The target was a DUF1127 domain-containing protein from Nitrosomonas, or possibly a single domain of it. The site considered here was mostly helical, with a few loop residues, and mixed aromatic, aliphatic and charged side chains.

Target sequence: MFSNLYNIYWFIRAARKPSERRRHYRYAAVEKKRLLDLGVDREELRLLCRHLINPQNRFAEKSLTAYRDSMKNDQISF

Starting antibody Fv: VH: QVQLVQSGAEVKKPGASVKVSCKAFGYTFTNSYIHWVRQAPGQGLEWVGWINPNNGKTRYAQKFQGRVTMTRDTSISTAYMELSRLRSDDTAVYYCARLYTDGPNRFDSWGQGTMVTVSS VL: DIQMTQSPSSVSASVGDRVTIACQASQYIYEMLNWYQQRPGKAPQLLIYAASYLASGVPSRFSGSGSGTDFTLTINSLQPEDFATYYCQQFKSYPYTFGGGTKLEIK

Co-folded model of the target and the binder:
Amino acid sequence: MFSNLYNIYWFIRAARKPSERRRHYRYAAVEKKRLLDLGVDREELRLLCRHLINPQNRFAEKSLTAYRDSMKNDQISF
Amino acid sequence: QVQLVQSGAEVKKPGASVKVSCKAFGYTFTNSYIHWVRQAPGQGLEWVGWINPNNGKTRYAQKFQGRVTMTRDTSISTAYMELSRLRSDDTAVYYCARLYTDGPNRFDSWGQGTMVTVSS
Amino acid sequence: DIQMTQSPSSVSASVGDRVTIACQASQYIYEMLNWYQQRPGKAPQLLIYAASYLASGVPSRFSGSGSGTDFTLTINSLQPEDFATYYCQQFKSYPYTFGGGTKLEIK
Repeated sequence: MFSNLYNIYWFIRAARKPSERRRHYRYAAVEKKRLLDLGVDREELRLLCRHLINPQNRFAEKSLTAYRDSMKNDQISF
Repeated sequence: QVQLVQSGAEVKKPGASVKVSCKAFGYTFTNSYIHWVRQAPGQGLEWVGWINPNNGKTRYAQKFQGRVTMTRDTSISTAYMELSRLRSDDTAVYYCARLYTDGPNRFDSWGQGTMVTVSS
Repeated sequence: DIQMTQSPSSVSASVGDRVTIACQASQYIYEMLNWYQQRPGKAPQLLIYAASYLASGVPSRFSGSGSGTDFTLTINSLQPEDFATYYCQQFKSYPYTFGGGTKLEIK
């Protein structure tokens, strides 16, 4: 369910130019709407996106596995 | 240093089954999904399915549903793919690959391949 | 299922040439596309991920571009080791699907 969103947020972090970053934010907006339409809770989605934009300050590489276990059906790096 | 080492070539008759192994080295086996991809002689790549080594969950391409079983043994860091009711068009090299998911999903390590030949 | 169409199916080129390979998705895949190189008798190897990022150890003569449905792999100044088959692969949704491949041959 969330794999596209996780990948899009990786693109946002990796963007080299402002125009590239804006493009991926537009992709994120499309994907968030899709998830809301599927019934994902709006506040949970907001918190997830906040964590996805800044994962290095919150998680060492090894601790990302614990977050990925909570998303077990999507094969997501968190 | 990540390495996937597969079992040796197999020759089978139609209607038989084959079980291919894939042993993982150089990373924590349960942290990454193992995917299986096949390639018929002179042809392209075809996704067969995946196994989550942590919990044993699987997903198969619809084409293989009912004929393929993927398992793992975490004590020896080994994934298995079994294909039953073999047909001549199952002749292919079968690869295991690690899906790397720190960032965009990608197959960053592949086994050497296992040739499975199905002939009457 | 998302179909991936590669063109051309084969191309003949000389060392030093510039080659482009196209890949088209049947559905919108953002930039969720990888490229693999397969040398004869070997397993595929990751070449480019996420449309435009070079995998570790890949020479800078390789580049990727595109978004949405249309993607291009470019090889500048071909070397002898570049004669191989190239596959695109989408990772937007299951089943993951590959293009039919493009065989790059010595002219």

Numbering ran sequentially along each chain, without an antibody numbering scheme. Every structure and every effect on binding was computed, and none was measured.

The first candidate was heavy-chain W50L + G103K, in CDR-H2 and CDR-H3. The starting design had no reliable placement on the target, so neither original residue had assignable contacts. Taken together, the substitutions appeared to disfavor predicted binding. Removing an aromatic ring and giving a glycine position a long, charged side chain left the placement uncertain, with no contacts to explain the decline. The start remained the working design.

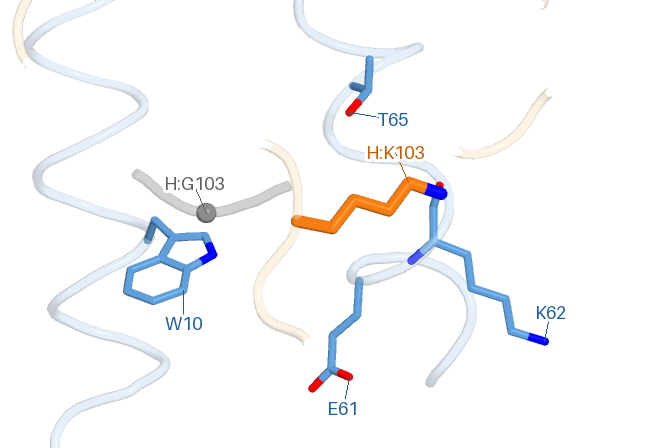
Heavy-chain G103K, with the old residue in gray, the new one in orange, and target Trp10, Glu61, Lys62 and Thr65 in blue. Throughout, dashed lines are the polar contacts of just the one model drawn; the text follows the consensus of the predictions, so the two can differ.

Heavy-chain G103K + P104R put adjacent positive charges into CDR-H3, again at positions without established contacts. Following these substitutions, predicted binding was essentially unaltered. Lys103 only grazed target Arg13, Ala14 and Arg16, and Arg104 found no consistent partner. That arginine-rich patch probably offered little to more positive charge. Neither substitution was kept.

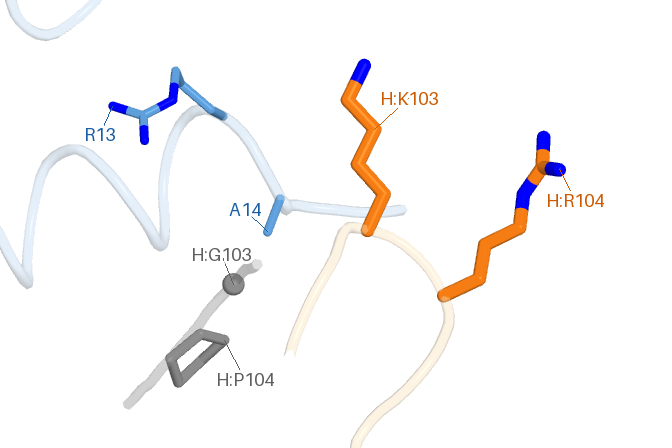
Heavy-chain G103K + P104R with target Arg13 and Ala14, the old binder overlaid on the new pose.

Heavy-chain N55S + T101V + N105D replaced polar residues in CDR-H2 and CDR-H3 whose partners were likewise undefined. The combination was predicted to be favorable for binding. In the resulting pose, Val101 rested against target Leu64 and Asp105 formed a salt bridge with target Arg68, while Ser55 only brushed target Asp69. A hydrophobic contact beside a charge pair plausibly anchored CDR-H3, although no substitution was tested alone. This became the working design.

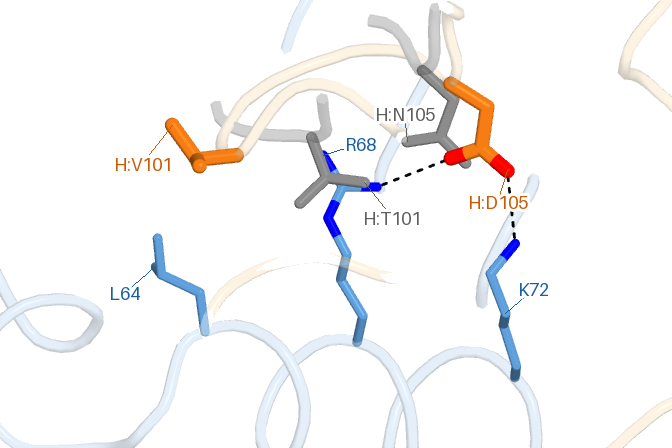
Heavy-chain T101V + N105D with target Leu64, Arg68 and Lys72, the old binder overlaid on the new pose.

The next candidate was heavy-chain S55G + light-chain Y30K. Ser55 had made only its glancing contact, whereas Tyr30 in CDR-L1 had lain against target Ile8 and Tyr27 and hydrogen-bonded to target Glu31. Under this variant, the modelled interaction was strongly disfavored. No dependable pose remained. Lysine may have been a poor substitute for the broad tyrosine ring, and glycine may have loosened CDR-H2. Both were discarded.

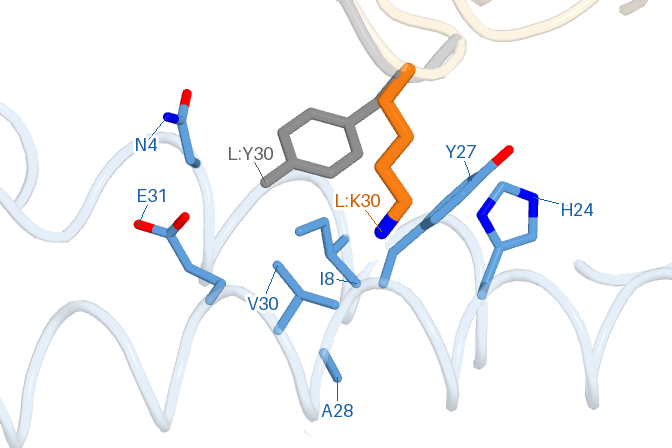
Light-chain Y30K overlaid on the earlier pose, with target residues including Ile8, Tyr27 and Glu31.

Heavy-chain K57L + P104Y + light-chain K92Q followed. Pro104 had nestled against target Trp10 and Phe11, while Lys57 and Lys92 had just reached target Asn73 and Asn4, respectively. As a set, the substitutions appeared to disfavor predicted binding severely. The antibody could no longer be placed with confidence. Replacing a compact, rigid proline with bulky tyrosine was one plausible cause. The working design was unchanged.

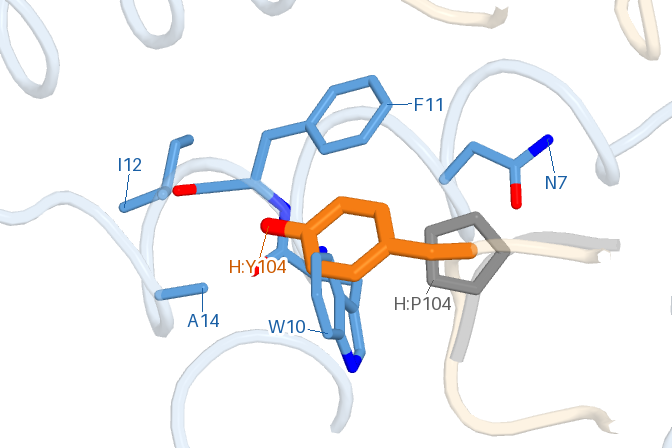
Heavy-chain P104Y overlaid on the earlier pose, with target residues including Asn7, Trp10 and Phe11.

Next came heavy-chain Y33K + V101R + light-chain S52Y. Tyr33 in CDR-H1 had contacted target Thr65, Arg68 and Lys72 and hydrogen-bonded to the side chain and backbone of Asp69. Val101 had met target Leu64, and Ser52 in CDR-L2 had hydrogen-bonded to target Arg16. Following the substitutions, predicted binding was reduced. The pose shifted: Lys33 moved to target Asp74 and Ile76, Arg101 had no stable partner, and Tyr52 skimmed target Arg23. Hydrogen bonds from heavy-chain Asn52 to target Asp69 and light-chain Tyr53 to target Glu20 disappeared. The added positive charges perhaps fitted poorly near target Arg68 and Lys72. Nothing was retained.

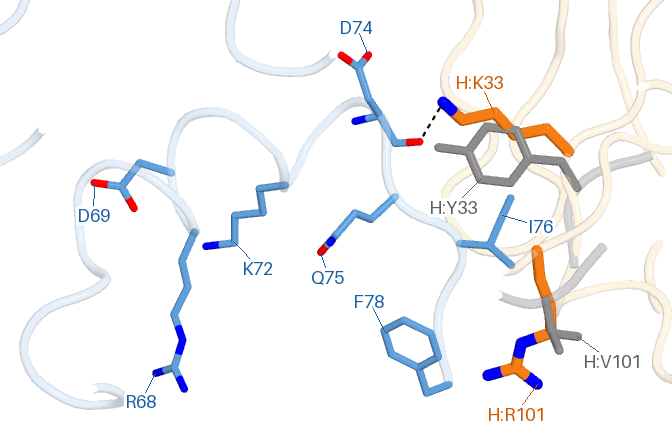
Heavy-chain Y33K + V101R with target residues including Arg68, Asp69, Lys72, Asp74 and Ile76.

Heavy-chain Y33N + light-chain M32Q changed the same tyrosine along with a CDR-L1 methionine seated among target Asn4, Asn7, Ile8 and Phe11. The pair was computed to be unfavorable for binding. In a shifted pose, Asn33 hydrogen-bonded to target Asn73 and Gln32 to target Asn4, but heavy-chain Pro104 lost target Phe11 and light-chain Tyr30 lost target Ile8. The new polar contacts apparently did not repay the lost packing, and the candidate was dropped.

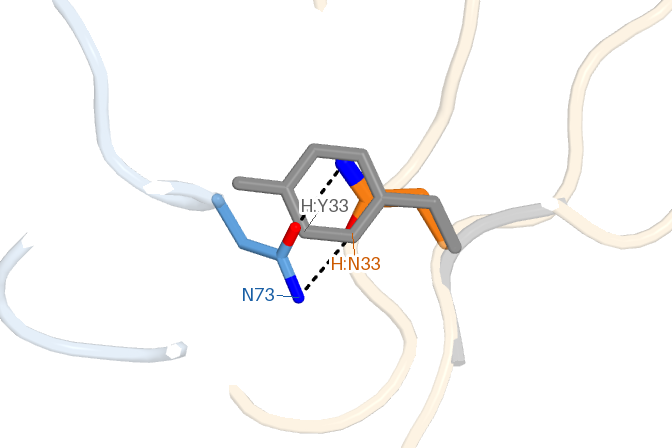
Heavy-chain Y33N with target Asn73, the old binder overlaid on the new pose.

In heavy-chain Y100F + light-chain E31S, the CDR-H3 tyrosine had lacked a consistent contact, while Glu31 in CDR-L1 had formed a salt bridge with target Arg23 and leaned on His24 and Tyr27. Under this variant, the predicted interaction was disfavored. The Phe100 backbone hydrogen-bonded to target Arg68 and Ser31 touched target Phe11, but the salt bridge was gone. Its loss may have outweighed those gains. Neither substitution was carried forward.

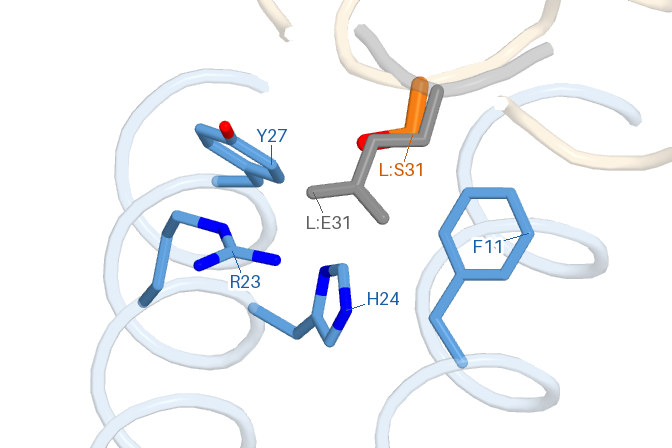
Light-chain E31S with target Phe11, Arg23, His24 and Tyr27.

Heavy-chain D102Y + P104M changed two CDR-H3 residues. Asp102 had rested on target Phe59, and Pro104 on target Trp10 and Phe11. Taken as a pair, the substitutions appeared to disfavor predicted binding sharply. No trustworthy pose emerged. Both replacements of Pro104 in this working design had coincided with loss of the pose, suggesting a role in loop shape, though neither was isolated. The pair was set aside.

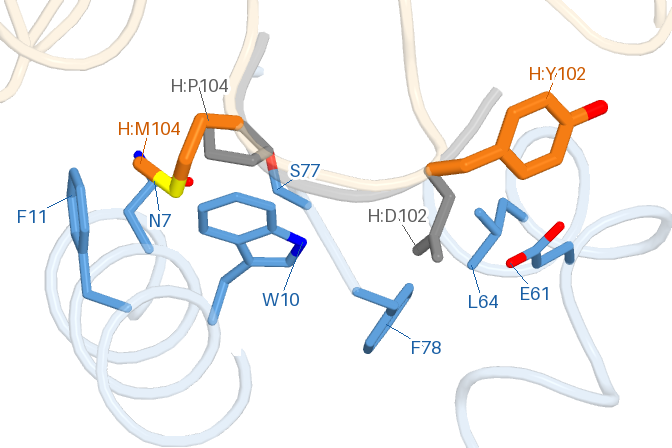
Heavy-chain D102Y + P104M with target residues including Trp10, Phe11, Glu61 and Leu64.

Heavy-chain V101A + light-chain Y94F trimmed the valine on target Leu64 and the CDR-L3 tyrosine that had hydrogen-bonded to target Lys72. Following these substitutions, modelled binding was reduced. Ala101 still reached Leu64, whereas Phe94, lacking the hydroxyl, scarcely met Lys72. Either the smaller hydrophobic surface or the missing hydrogen bond could have been responsible. The working design stood.

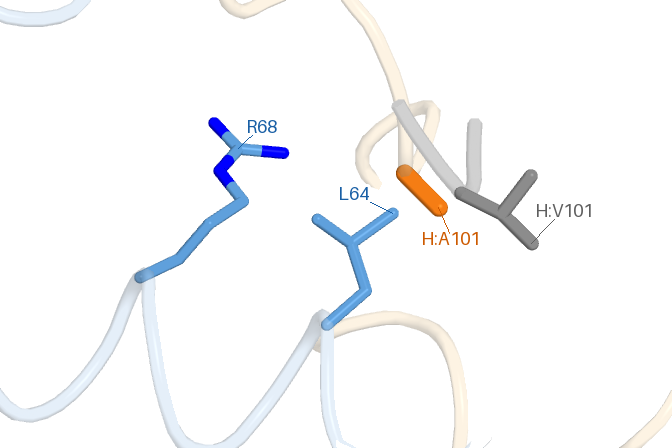
Heavy-chain V101A with target Leu64 and Arg68.

Heavy-chain V101I + light-chain K92Y enlarged the side chain facing target Leu64 and replaced the CDR-L3 lysine that had grazed target Asn4. The pair was predicted to be about neutral for binding. Ile101 contacted target Leu64 and Thr65 and made a backbone hydrogen bond to Arg68, and Tyr92 engaged target Asn4. However, the heavy-chain Gly103 backbone lost its hydrogen bond to target Tyr6. Gains and losses may have cancelled, and the pair was not adopted.

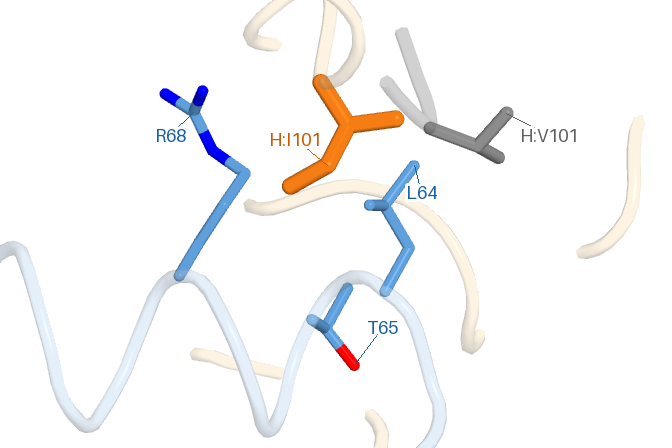
Heavy-chain V101I with target Leu64, Thr65 and Arg68.

Heavy-chain Y33H + D105N + light-chain S52E altered the residues bonded to target Asp69, Arg68 and Arg16, respectively. Under this variant, the computed interaction was disfavored. The pose moved, taking His33 to target Asp74 and Gln75, while Asn105 traded the salt bridge for hydrogen bonds to target Asn7 and Gln75. Glu52 paired with target Arg16 but sat near the like-charged target Glu20, which probably offset that attraction. The candidate was not kept.

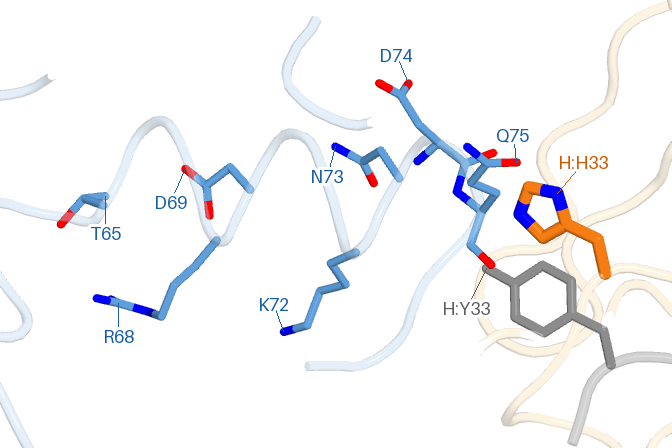
Heavy-chain Y33H with target residues including Thr65, Asp69, Lys72, Asp74 and Gln75.

Heavy-chain D105W + light-chain E31W + F91H replaced the acidic partners of target Arg68 and Arg23, plus a CDR-L3 phenylalanine lying against target Asn7. Together, they appeared to disfavor predicted binding heavily. The placement became too uncertain to assign contacts. Bulky, neutral tryptophans could not reproduce the salt bridges, which was a likely contributor. The working design stayed as it was.

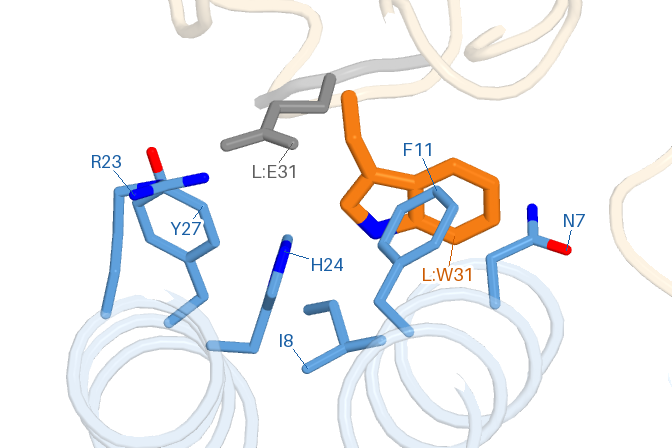
Light-chain E31W overlaid on the earlier pose, with target residues including Phe11, Arg23, His24 and Tyr27.

Heavy-chain K57R + light-chain E31D changed side-chain shape at constant charge. Lys57 had only brushed target Asn73, and light-chain Glu31 had engaged target Arg23, His24 and Tyr27. Following the substitutions, predicted binding was enhanced. Arg57 lay against Asn73 and hydrogen-bonded to it. Asp31 kept the Arg23 salt bridge, hydrogen-bonded to His24 and touched target Phe11. Elsewhere, heavy-chain Asp102 and light-chain Tyr28 gained hydrogen bonds to target Tyr6 and Tyr27, while light-chain Tyr53 lost its bond to target Glu20. Arginine's reach and the shorter acid may each have improved the fit. This became the working design.

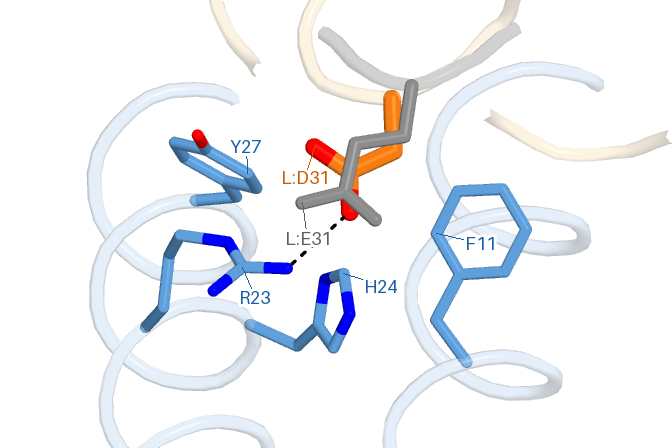
Light-chain E31D with target Phe11, Arg23, His24 and Tyr27.

Heavy-chain N54H + S55D + light-chain Y53I came next. Asn54 had touched target Lys62, Ser55 had by now hydrogen-bonded to target Asp69, and Tyr53 had contacted target Ala14 and Arg16, bonding to the Ala14 backbone. The set was predicted to be highly unfavorable for binding. His54 had no steady partner, Asp55 faced the negative charge of Asp69, and Ile53 met target Trp10 in place of the tyrosine's partners. Repulsion and lost hydrogen bonds probably both mattered. The set was discarded.

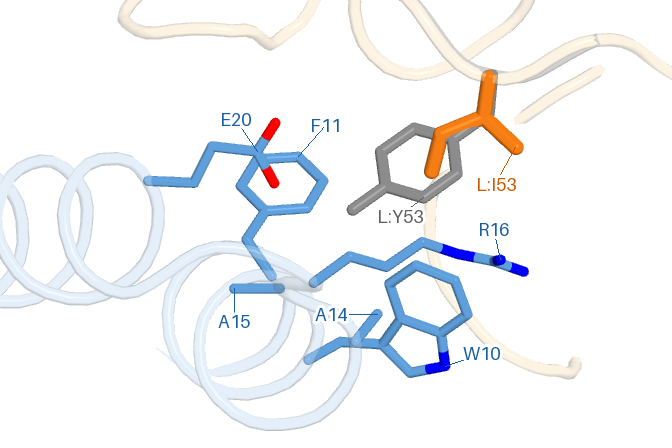
Light-chain Y53I with target residues including Trp10, Ala14 and Arg16.

Light-chain M32F + S52Y replaced the methionine among target Asn4, Asn7, Ile8 and Phe11 and the serine hydrogen-bonded to target Arg16. Under this variant, the modelled interaction was favored. Phe32 kept the same neighbors, perhaps filling the space more rigidly. Tyr52 spread over target Arg16 and Glu20 and hydrogen-bonded to Arg23, although some nearby contacts lapsed, including that of light-chain Tyr53 with Arg16. S52Y had earlier accompanied a predicted decline, so its own contribution remained unresolved. Both substitutions were kept.

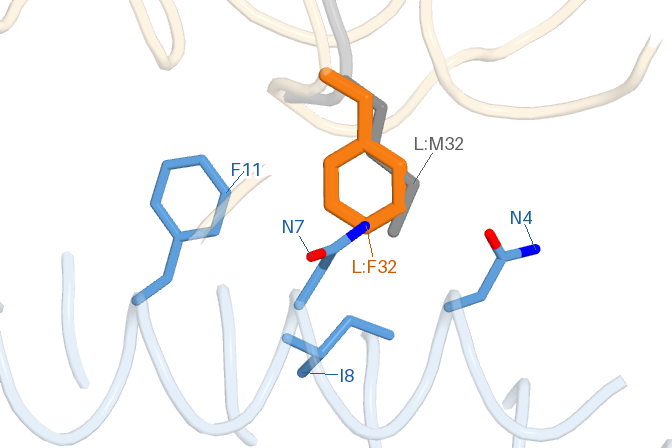
Light-chain M32F with target Asn4, Asn7, Ile8 and Phe11.

This candidate was the best overall, carrying heavy-chain N55S + K57R + T101V + N105D and light-chain E31D + M32F + S52Y. Its interface was confidently modelled, and its predicted binding was far better than that of the start.

Final design: VH: QVQLVQSGAEVKKPGASVKVSCKAFGYTFTNSYIHWVRQAPGQGLEWVGWINPNSGRTRYAQKFQGRVTMTRDTSISTAYMELSRLRSDDTAVYYCARLYVDGPDRFDSWGQGTMVTVSS VL: DIQMTQSPSSVSASVGDRVTIACQASQYIYDFLNWYQQRPGKAPQLLIYAAYYLASGVPSRFSGSGSGTDFTLTINSLQPEDFATYYCQQFKSYPYTFGGGTKLEIK

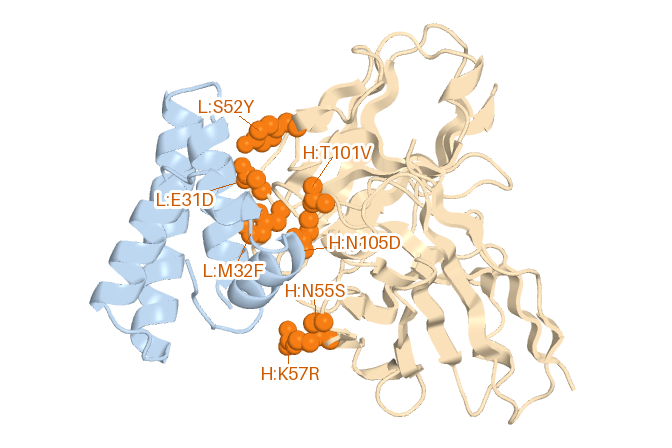
The whole final complex, with the target in pale blue, the binder in pale orange and side chains differing from the start as orange spheres.

Along target Leu64 to Asn73, the predictions favored a branched hydrophobic residue at heavy-chain 101, an acid at heavy-chain 105 facing target Arg68 and Lys72, and arginine at heavy-chain 57. Uncharged hydrogen-bond donors, heavy-chain Tyr33, Asn52 and Ser55, suited target Asp69, and light-chain Tyr94 suited target Lys72. Around target Trp10, Phe11 and Tyr27, the predictions favored heavy-chain Pro104 and aromatic rings at light-chain 30, 32 and 53, with light-chain Asp31 and Tyr52 meeting target Arg23. Because substitutions always came in groups, these preferences were inferences. The predictions argued against removing the salt-bridging acids, replacing heavy-chain Tyr33 or Pro104, exchanging packed nonpolar surface for polar groups, and placing negative charge beside target Asp69 or Glu20.